Mutations in a minibinder against FliE

The surface that our binder covered was mostly helical, a stretch of hydrophobic side chains with charged residues scattered among them. It belonged to FliE, a protein of the bacterial flagellar hook-basal body complex.

The target had this sequence: MRINAMTREQVLPPSRLGTENAGESQGFAGILKDALLSVDGLQKEADKLTEAFISGASVEIHDVMLAAEKARLALDLTVSIRNKLVEAYQEIMRMQI

The starting binder, with four helices and 87 residues, had this one: SRLEKIAKKLGVEIIDPVINLLKAKNGGDEEEAIEELKEAKEKLEKGKNLKEFLEVLKDIEEALEDVDPEAAKIFKEIIEVIEEEIQ

Predicted structure:
Amino acid sequence: MRINAMTREQVLPPSRLGTENAGESQGFAGILKDALLSVDGLQKEADKLTEAFISGASVEIHDVMLAAEKARLALDLTVSIRNKLVEAYQEIMRMQI
Amino acid sequence: SRLEKIAKKLGVEIIDPVINLLKAKNGGDEEEAIEELKEAKEKLEKGKNLKEFLEVLKDIEEALEDVDPEAAKIFKEIIEVIEEEIQ
Repeated sequence: MRINAMTREQVLPPSRLGTENAGESQGFAGILKDALLSVDGLQKEADKLTEAFISGASVEIHDVMLAAEKARLALDLTVSIRNKLVEAYQEIMRMQI
Repeated sequence: SRLEKIAKKLGVEIIDPVINLLKAKNGGDEEEAIEELKEAKEKLEKGKNLKEFLEVLKDIEEALEDVDPEAAKIFKEIIEVIEEEIQ
């Protein structure tokens, strides 16, 4: 029994890789994961800058445009990945038949 | 070998868009990350065994679970097929 229930089993909040060491992650796998995890953040940053610009905050239009471009590229990345996955899956299923 | 070609192509085709995104971020720190991705891409292109591809695919699948769970499920199925072939 004692799975060591008293030892801290626990309850640590989950931590996400991309929130701590973006850009400083080591190795290929970490870099790839951070880039993929950044997609949602890029979308939110573009929305945030757009709202700030419309509200009259000191945000220049070219900063808004750059953030929007990054968000679009990030979205295109996720769509491209999904399409390639479906293609690979279908090819593998053909092999099994 | 056919499964190796599929796994390699999948890994390489995912790495290229990531490199393009990092270049657009233009943060300076991204140059080192881009070089590591290029080296990983070369290793995948030269790779000869499914274990090398499998590790890359597992990392991608894990990263996708929070971003696109449906895509992560497809990755998991592909990974399972590759794992059976290795054995």

Every structure and every verdict on binding that I describe came from computation, with no experiment behind it. Mutations were always in the binder, and each candidate was built on, and compared with, the best design so far.

1. The first candidate carried F75L in helix 4, where the phenylalanine rested against target L85. Placed in the starting design, it shifted predicted binding favorably and was kept. Leucine still met L85, while binder I14 gained contact with that residue and binder I78 with target A88. The smaller side chain may have let its neighbors settle closer.

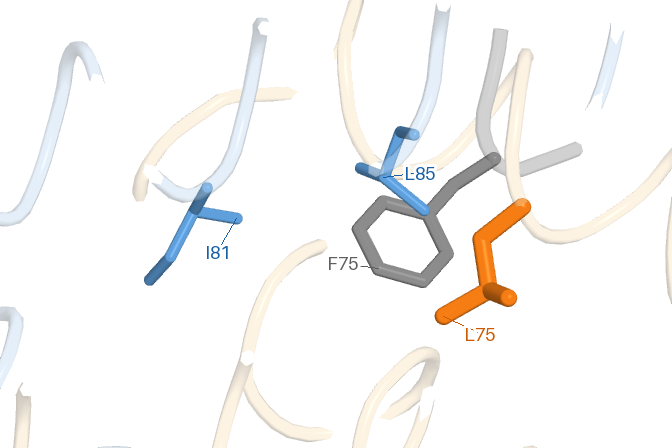
F75L near target I81 and L85, with the old side chain gray, the new one orange and the target's residues blue. The close-ups each come from a single predicted structure, whose polar contacts are dashed; some don't hold up in repeat predictions, and the text doesn't count them.

2. Next came I6K, L10I and E77Y. I6 had touched target A88, E91 and I92, L10 had touched K84, L85 and A88, and E77 had hydrogen-bonded to Y89. I'd call this set a loser for predicted binding. K6 formed a salt bridge with target E91 but left A88 and I92, I10 kept only A88, and Y77 lay against Y89 and M93 without the hydrogen bond. Thinner hydrophobic packing along helix 1 was a plausible cause.

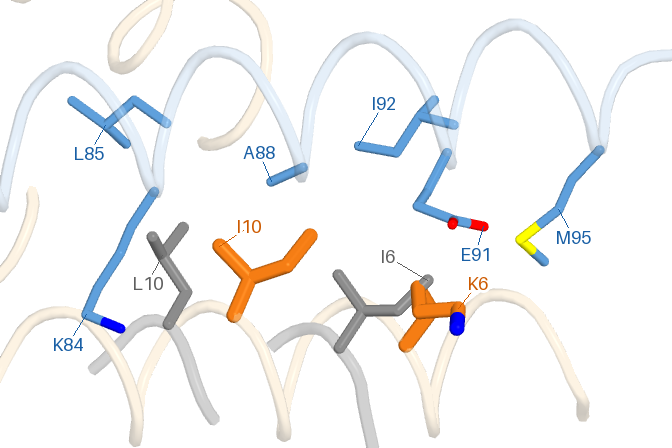
I6K and L10I beside target K84, L85, A88, E91 and I92.

3. This candidate combined I6F, A24Q and V56I. I6 sat on target A88, E91 and I92, A24 grazed K70 and L73, and V56 met F28. With these mutations, modelled recognition continued about unaltered. F6 and I56 kept the same partners and Q24 only brushed target L73, so the extra bulk apparently added little.

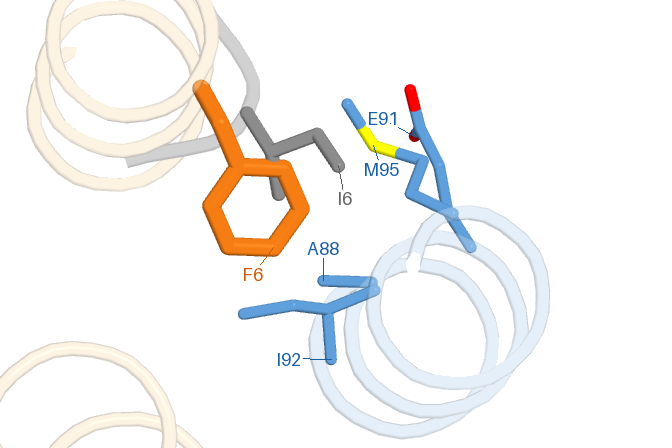
I6F beside target A88, E91, I92 and M95.

4. Then came E13D, D68P and I78R. E13 had leaned on target K84, D68 had formed a salt bridge with R82, and I78 had nestled among A88, Y89 and I92. In the best design so far, they shifted predicted binding very unfavorably. No reliable bound arrangement emerged. I suspect the charge of R78 in a hydrophobic patch, although proline also removed the acid that paired with target R82.

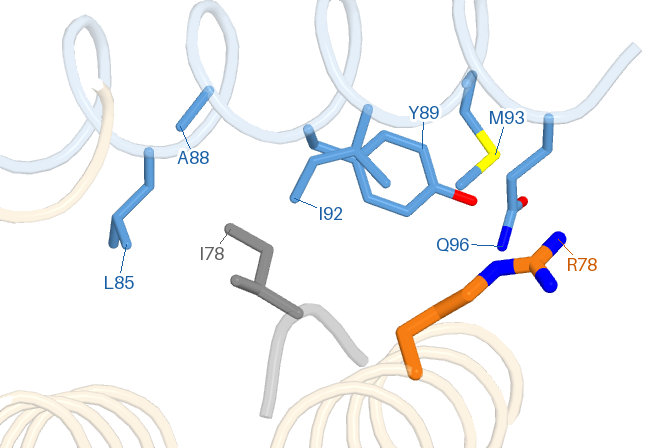
I78R, with the variant laid onto the earlier design's pose, near target A88, Y89 and I92.

5. I6Y, A24G and I60K arrived together. I6 had contacted target A88, E91 and I92, A24 had skimmed K70 and L73, and I60 had covered F28 and L32. I'd call this a heavy loser for predicted binding. The binder could not be placed with confidence. Burying lysine at position 60 was a likely cost, and glycine may also have loosened helix 1.

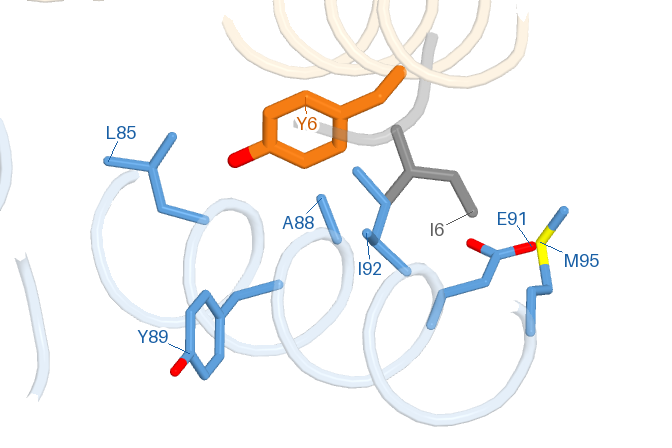
I6Y near target A88, E91, I92 and M95.

6. I6K, L10K and E13Q all lay in helix 1, whose original side chains there covered target K84, L85, A88, E91 and I92. Once they were made, predicted recognition deteriorated sharply. There were no trustworthy contacts to inspect, but the lysines presumably suited this largely nonpolar stripe poorly and may have repelled target K84.

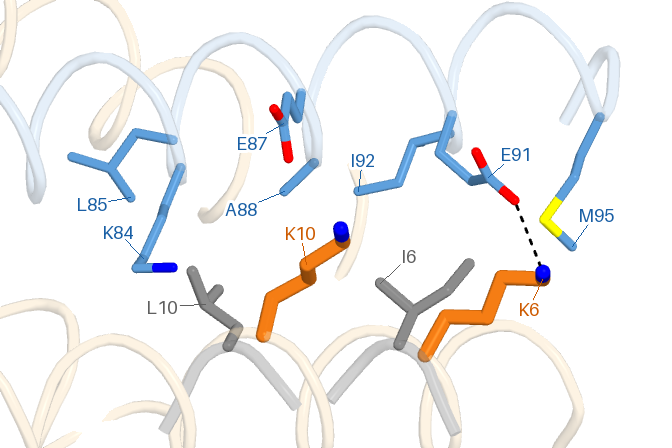
L10K and I6K near target K84, L85, A88, E91 and I92.

7. V81W enlarged a helix 4 residue that touched target I92. In the best design so far, it left predicted binding about where it was. Tryptophan also touched I92 and found no further partner, suggesting that this position had room to spare.

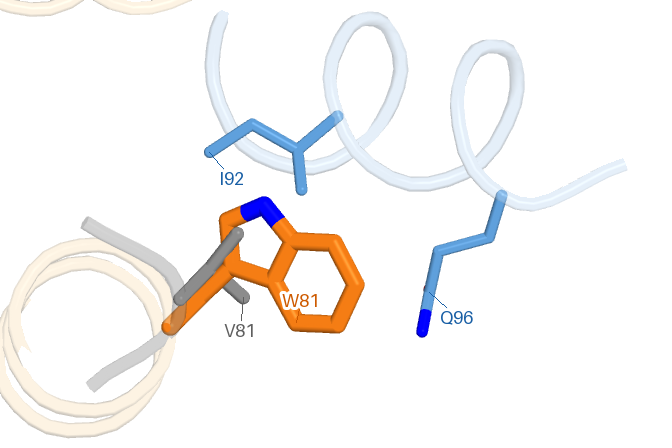
V81W beside target I92 and Q96.

8. R2N changed the beginning of helix 1, where arginine lay against target M95. I'd call it neutral for predicted binding. Asparagine kept that contact, so neither the length nor the charge of arginine seemed essential.

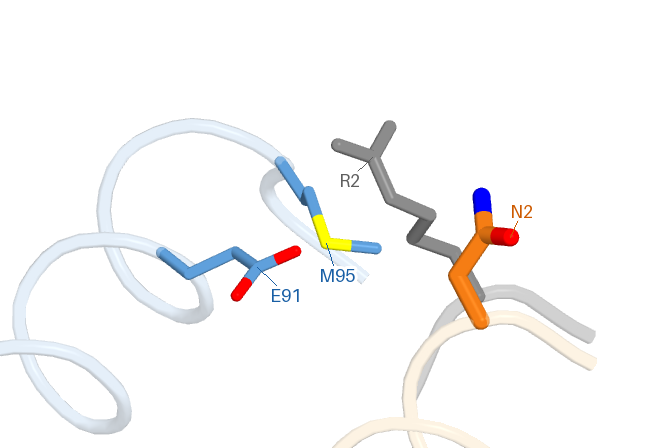
R2N beside target E91 and M95.

9. E36D shortened a helix 2 acid that rested on target I31. With it, computed recognition carried on much as before. Aspartate still reached I31. A salt bridge between binder E70 and target R82 disappeared, apparently at little cost.

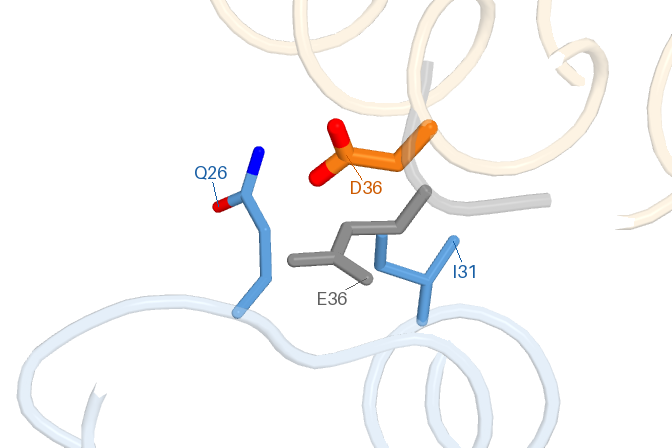
E36D near target Q26 and I31.

10. A33G and A63M replaced two alanines, the first touching target I31 and the second L32 and K33. Together they shifted predicted binding unfavorably. G33 scarcely reached I31, and M63 met target K33, L36 and L37, while binder I14, D59 and L64 lost contacts. Methionine may have pushed the helices apart, though glycine could have shared the blame.

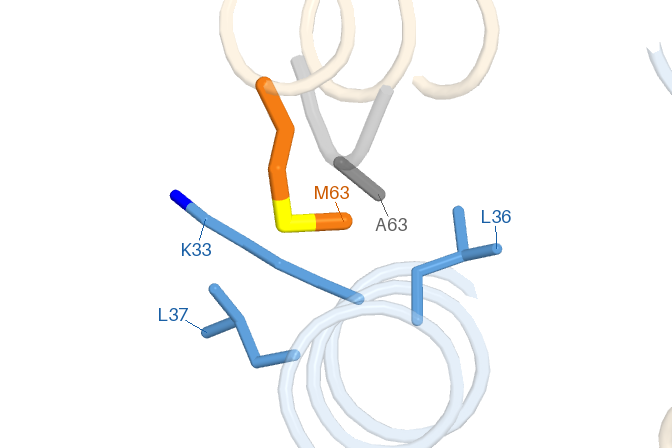
A63M, with the old binder laid onto the new pose, near target K33, L36 and L37.

11. The next candidate carried E13Q, A63F and E77L. E13 had touched target K84, A63 had met L32 and K33, and E77 had hydrogen-bonded to Y89. I'd count it a loser for modelled binding. Q13 and L77 kept their partners, minus the hydrogen bond, but F63 moved to target V39, and contacts with target F28 and A29 were lost. Bulk at position 63 again seemed to disturb the fit.

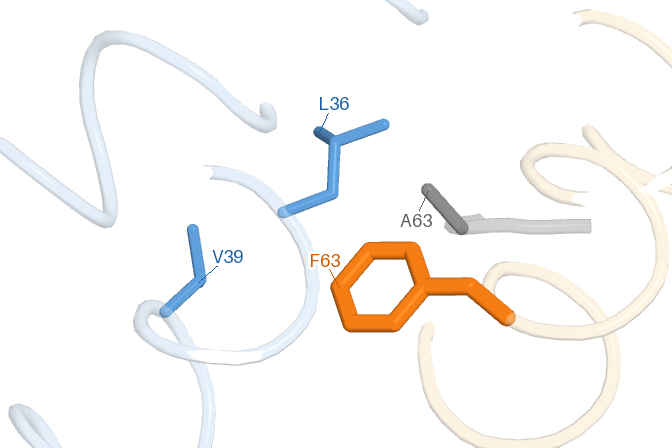
A63F, with the old binder laid onto the new pose, near target L36 and V39.

12. A24E was paired with I74F. A24 had grazed target K70 and L73, while I74 had pressed on L85 and Y89. After both mutations, predicted recognition stayed about the same. E24 only brushed target K70, and F74 kept Y89 while exchanging L85 for V86, probably an even hydrophobic trade.

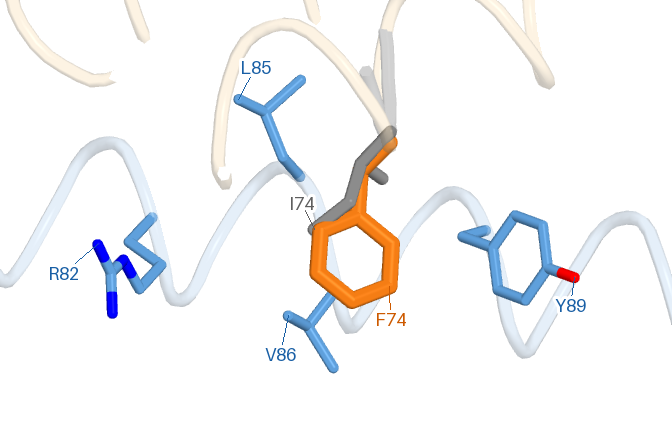
I74F beside target R82, L85, V86 and Y89.

13. L21M and I60Y followed. L21 had sat on target A74 and L77, and I60 on F28 and L32. Placed in the best design so far, they left predicted binding roughly unchanged. M21 added target A35 and V39, and Y60 spanned L32 and I81, but binder I14 lost target I81 and L85. Gains and losses may have cancelled.

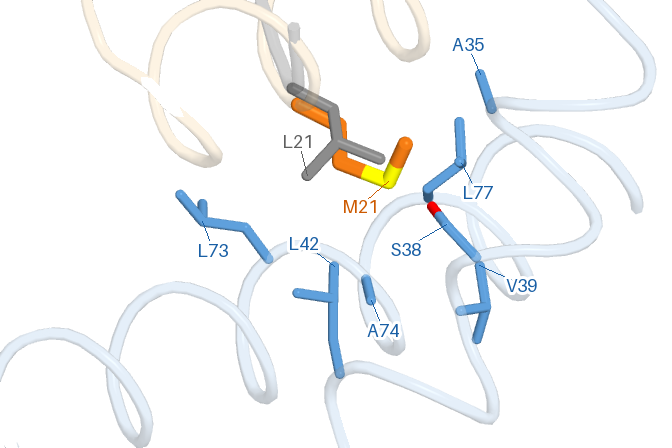
L21M among target A35, V39, A74 and L77.

14. Then V18L came with I74E. V18 had contacted target L32 and L77, and I74 had contacted L85 and Y89. I'd call the pair a loser for predicted binding, by a wide margin. No dependable complex was obtained. Since phenylalanine had been tolerated at position 74, the charge was my main suspect, but crowding by L18 remained possible.

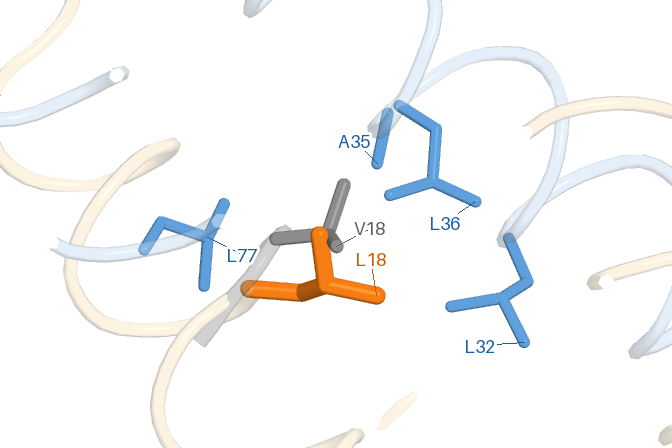
V18L near target L32, A35, L36 and L77.

15. P17K and A24L both changed helix 1, where proline touched target L77 and alanine skimmed K70 and L73. With them, predicted recognition improved greatly, and both were carried forward. K17 lay along target L77, S80 and I81 and hydrogen-bonded to S80, L24 settled onto L73 and A74, and binder E13 gained a salt bridge with target K84. Removing proline may have steadied the helix while leucine filled a gap, but their contributions could not be separated.

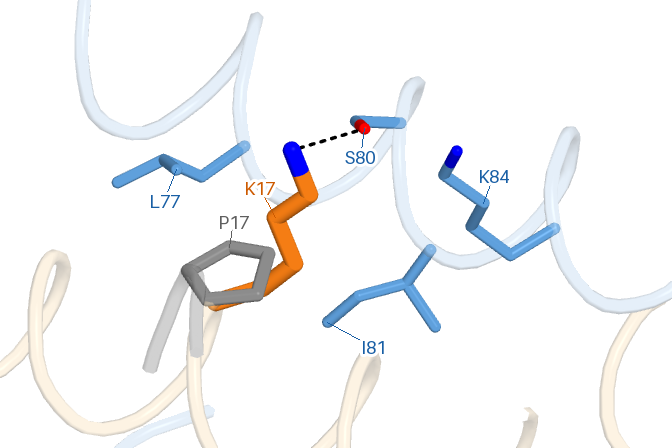
P17K beside target L77, S80, I81 and K84.

16. This candidate carried K17L, L21I and A33Q. K17 had contacted target L77, S80 and I81, L21 had reached A35, L36, V39, A74 and L77, and A33 had only grazed I31. The set shifted predicted binding favorably and became the best design so far. L17 touched target S80 and I81 without a hydrogen bond, I21 kept V39 and L77, and Q33 rested on I31. That bond was apparently dispensable, but the contacts did not clearly explain the gain.

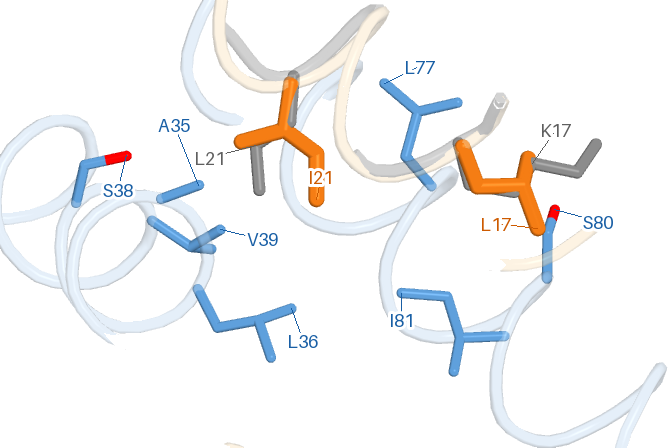
L21I and K17L near target V39, L77, S80 and I81.

17. L24W was made alone, at the leucine that covered target L73 and A74. I'd call it a major loser for predicted binding. Tryptophan touched target K70 and L73 and gave up A74. Its broad, rigid ring probably could not fit where leucine had.

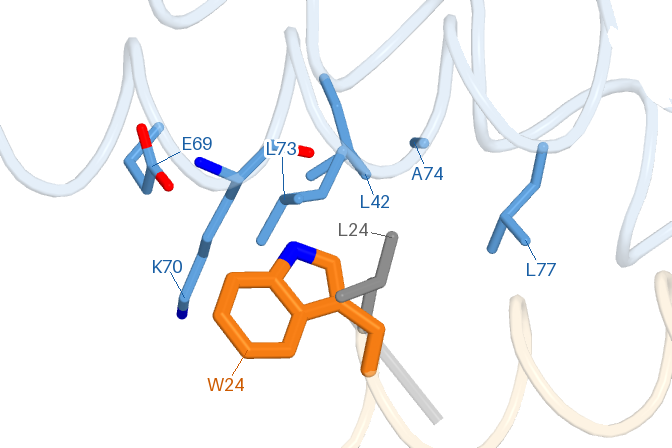
L24W beside target K70, L73 and A74.

18. I6R, L24M and I74R came together. I6 had met target A88, E91 and I92, L24 had met L73 and A74, and I74 had met L85 and Y89. With these in place, computed recognition deteriorated. All those contacts survived, and R6 added target M95 and a salt bridge with E91, so contacts alone did not explain it. Shielding charged groups from water may have been the cost.

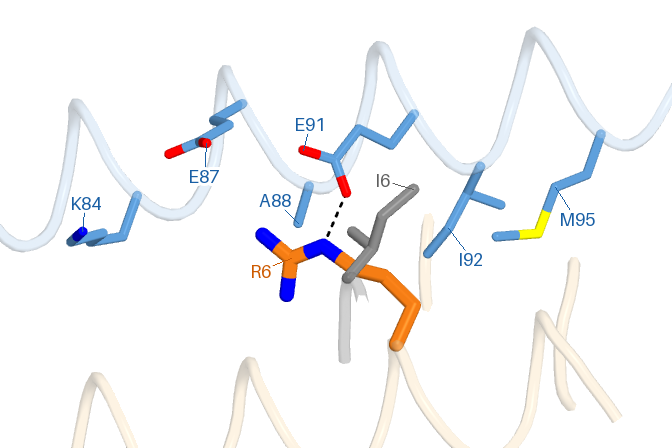
I6R beside target A88, E91, I92 and M95.

19. Another candidate combined I15S, V67L and E77A. I15 had rested on target F28, V67 on L36 and L37, and E77 on Y89. In the best design so far, they shifted predicted binding unfavorably. S15 hardly reached F28, L67 met target L36, V39 and T78, and A77 kept Y89. Binder D59 also lost target F28, and D66 its salt bridge with K33. Uncovering F28 plausibly contributed.

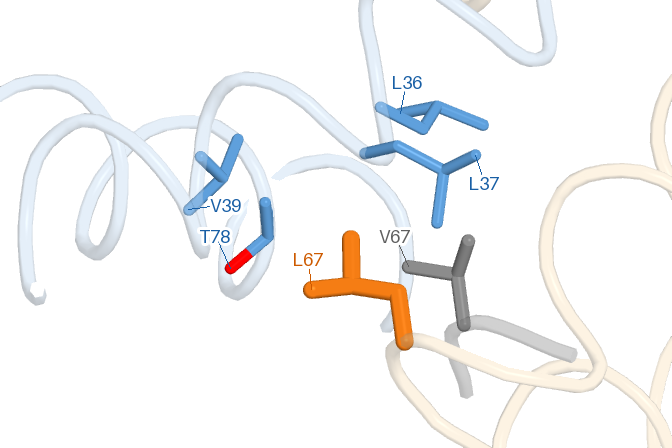
V67L among target L36, L37, V39 and T78.

The best design overall was candidate 16, which differed from the start by P17L, L21I, A24L, A33Q and F75L. It was predicted to bind far better than the start, with a confidently modelled interface.

Its sequence was: SRLEKIAKKLGVEIIDLVINILKLKNGGDEEEQIEELKEAKEKLEKGKNLKEFLEVLKDIEEALEDVDPEAAKILKEIIEVIEEEIQ

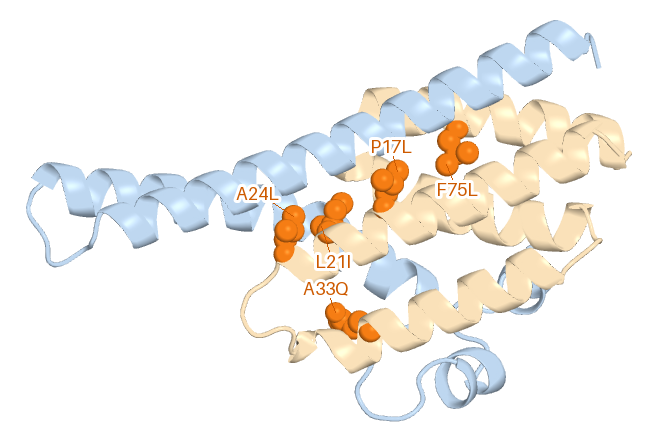
The whole final complex, with the target pale blue, the binder pale orange and the side chains that differ from the start as orange spheres.

So what did FliE want from a binder? The predictions favored medium-sized hydrophobic side chains along its helices. Binder I6, L10, I14, I74, L75 and I78 covered the patch around target L85, A88, Y89 and I92, with leucine preferred to phenylalanine at position 75. Binder L17, I21 and L24 extended that cover across target L73 to I81, although these residues arrived in groups and none earned separate credit. Binder I15, V18, Q33, L37, V56 and I60 surrounded target F28, I31 and L32. Around this core, the binder acids E13, D66 and D68 paired with target K84, K33 and R82.

Binder positions 2, 36 and 81 tolerated the replacements tried. The clearest thing to avoid was tryptophan at position 24. On the weaker evidence of combined mutations, the predictions also favored keeping position 63 small, keeping position 15 hydrophobic, and keeping charge away from positions 6, 10, 60, 74 and 78.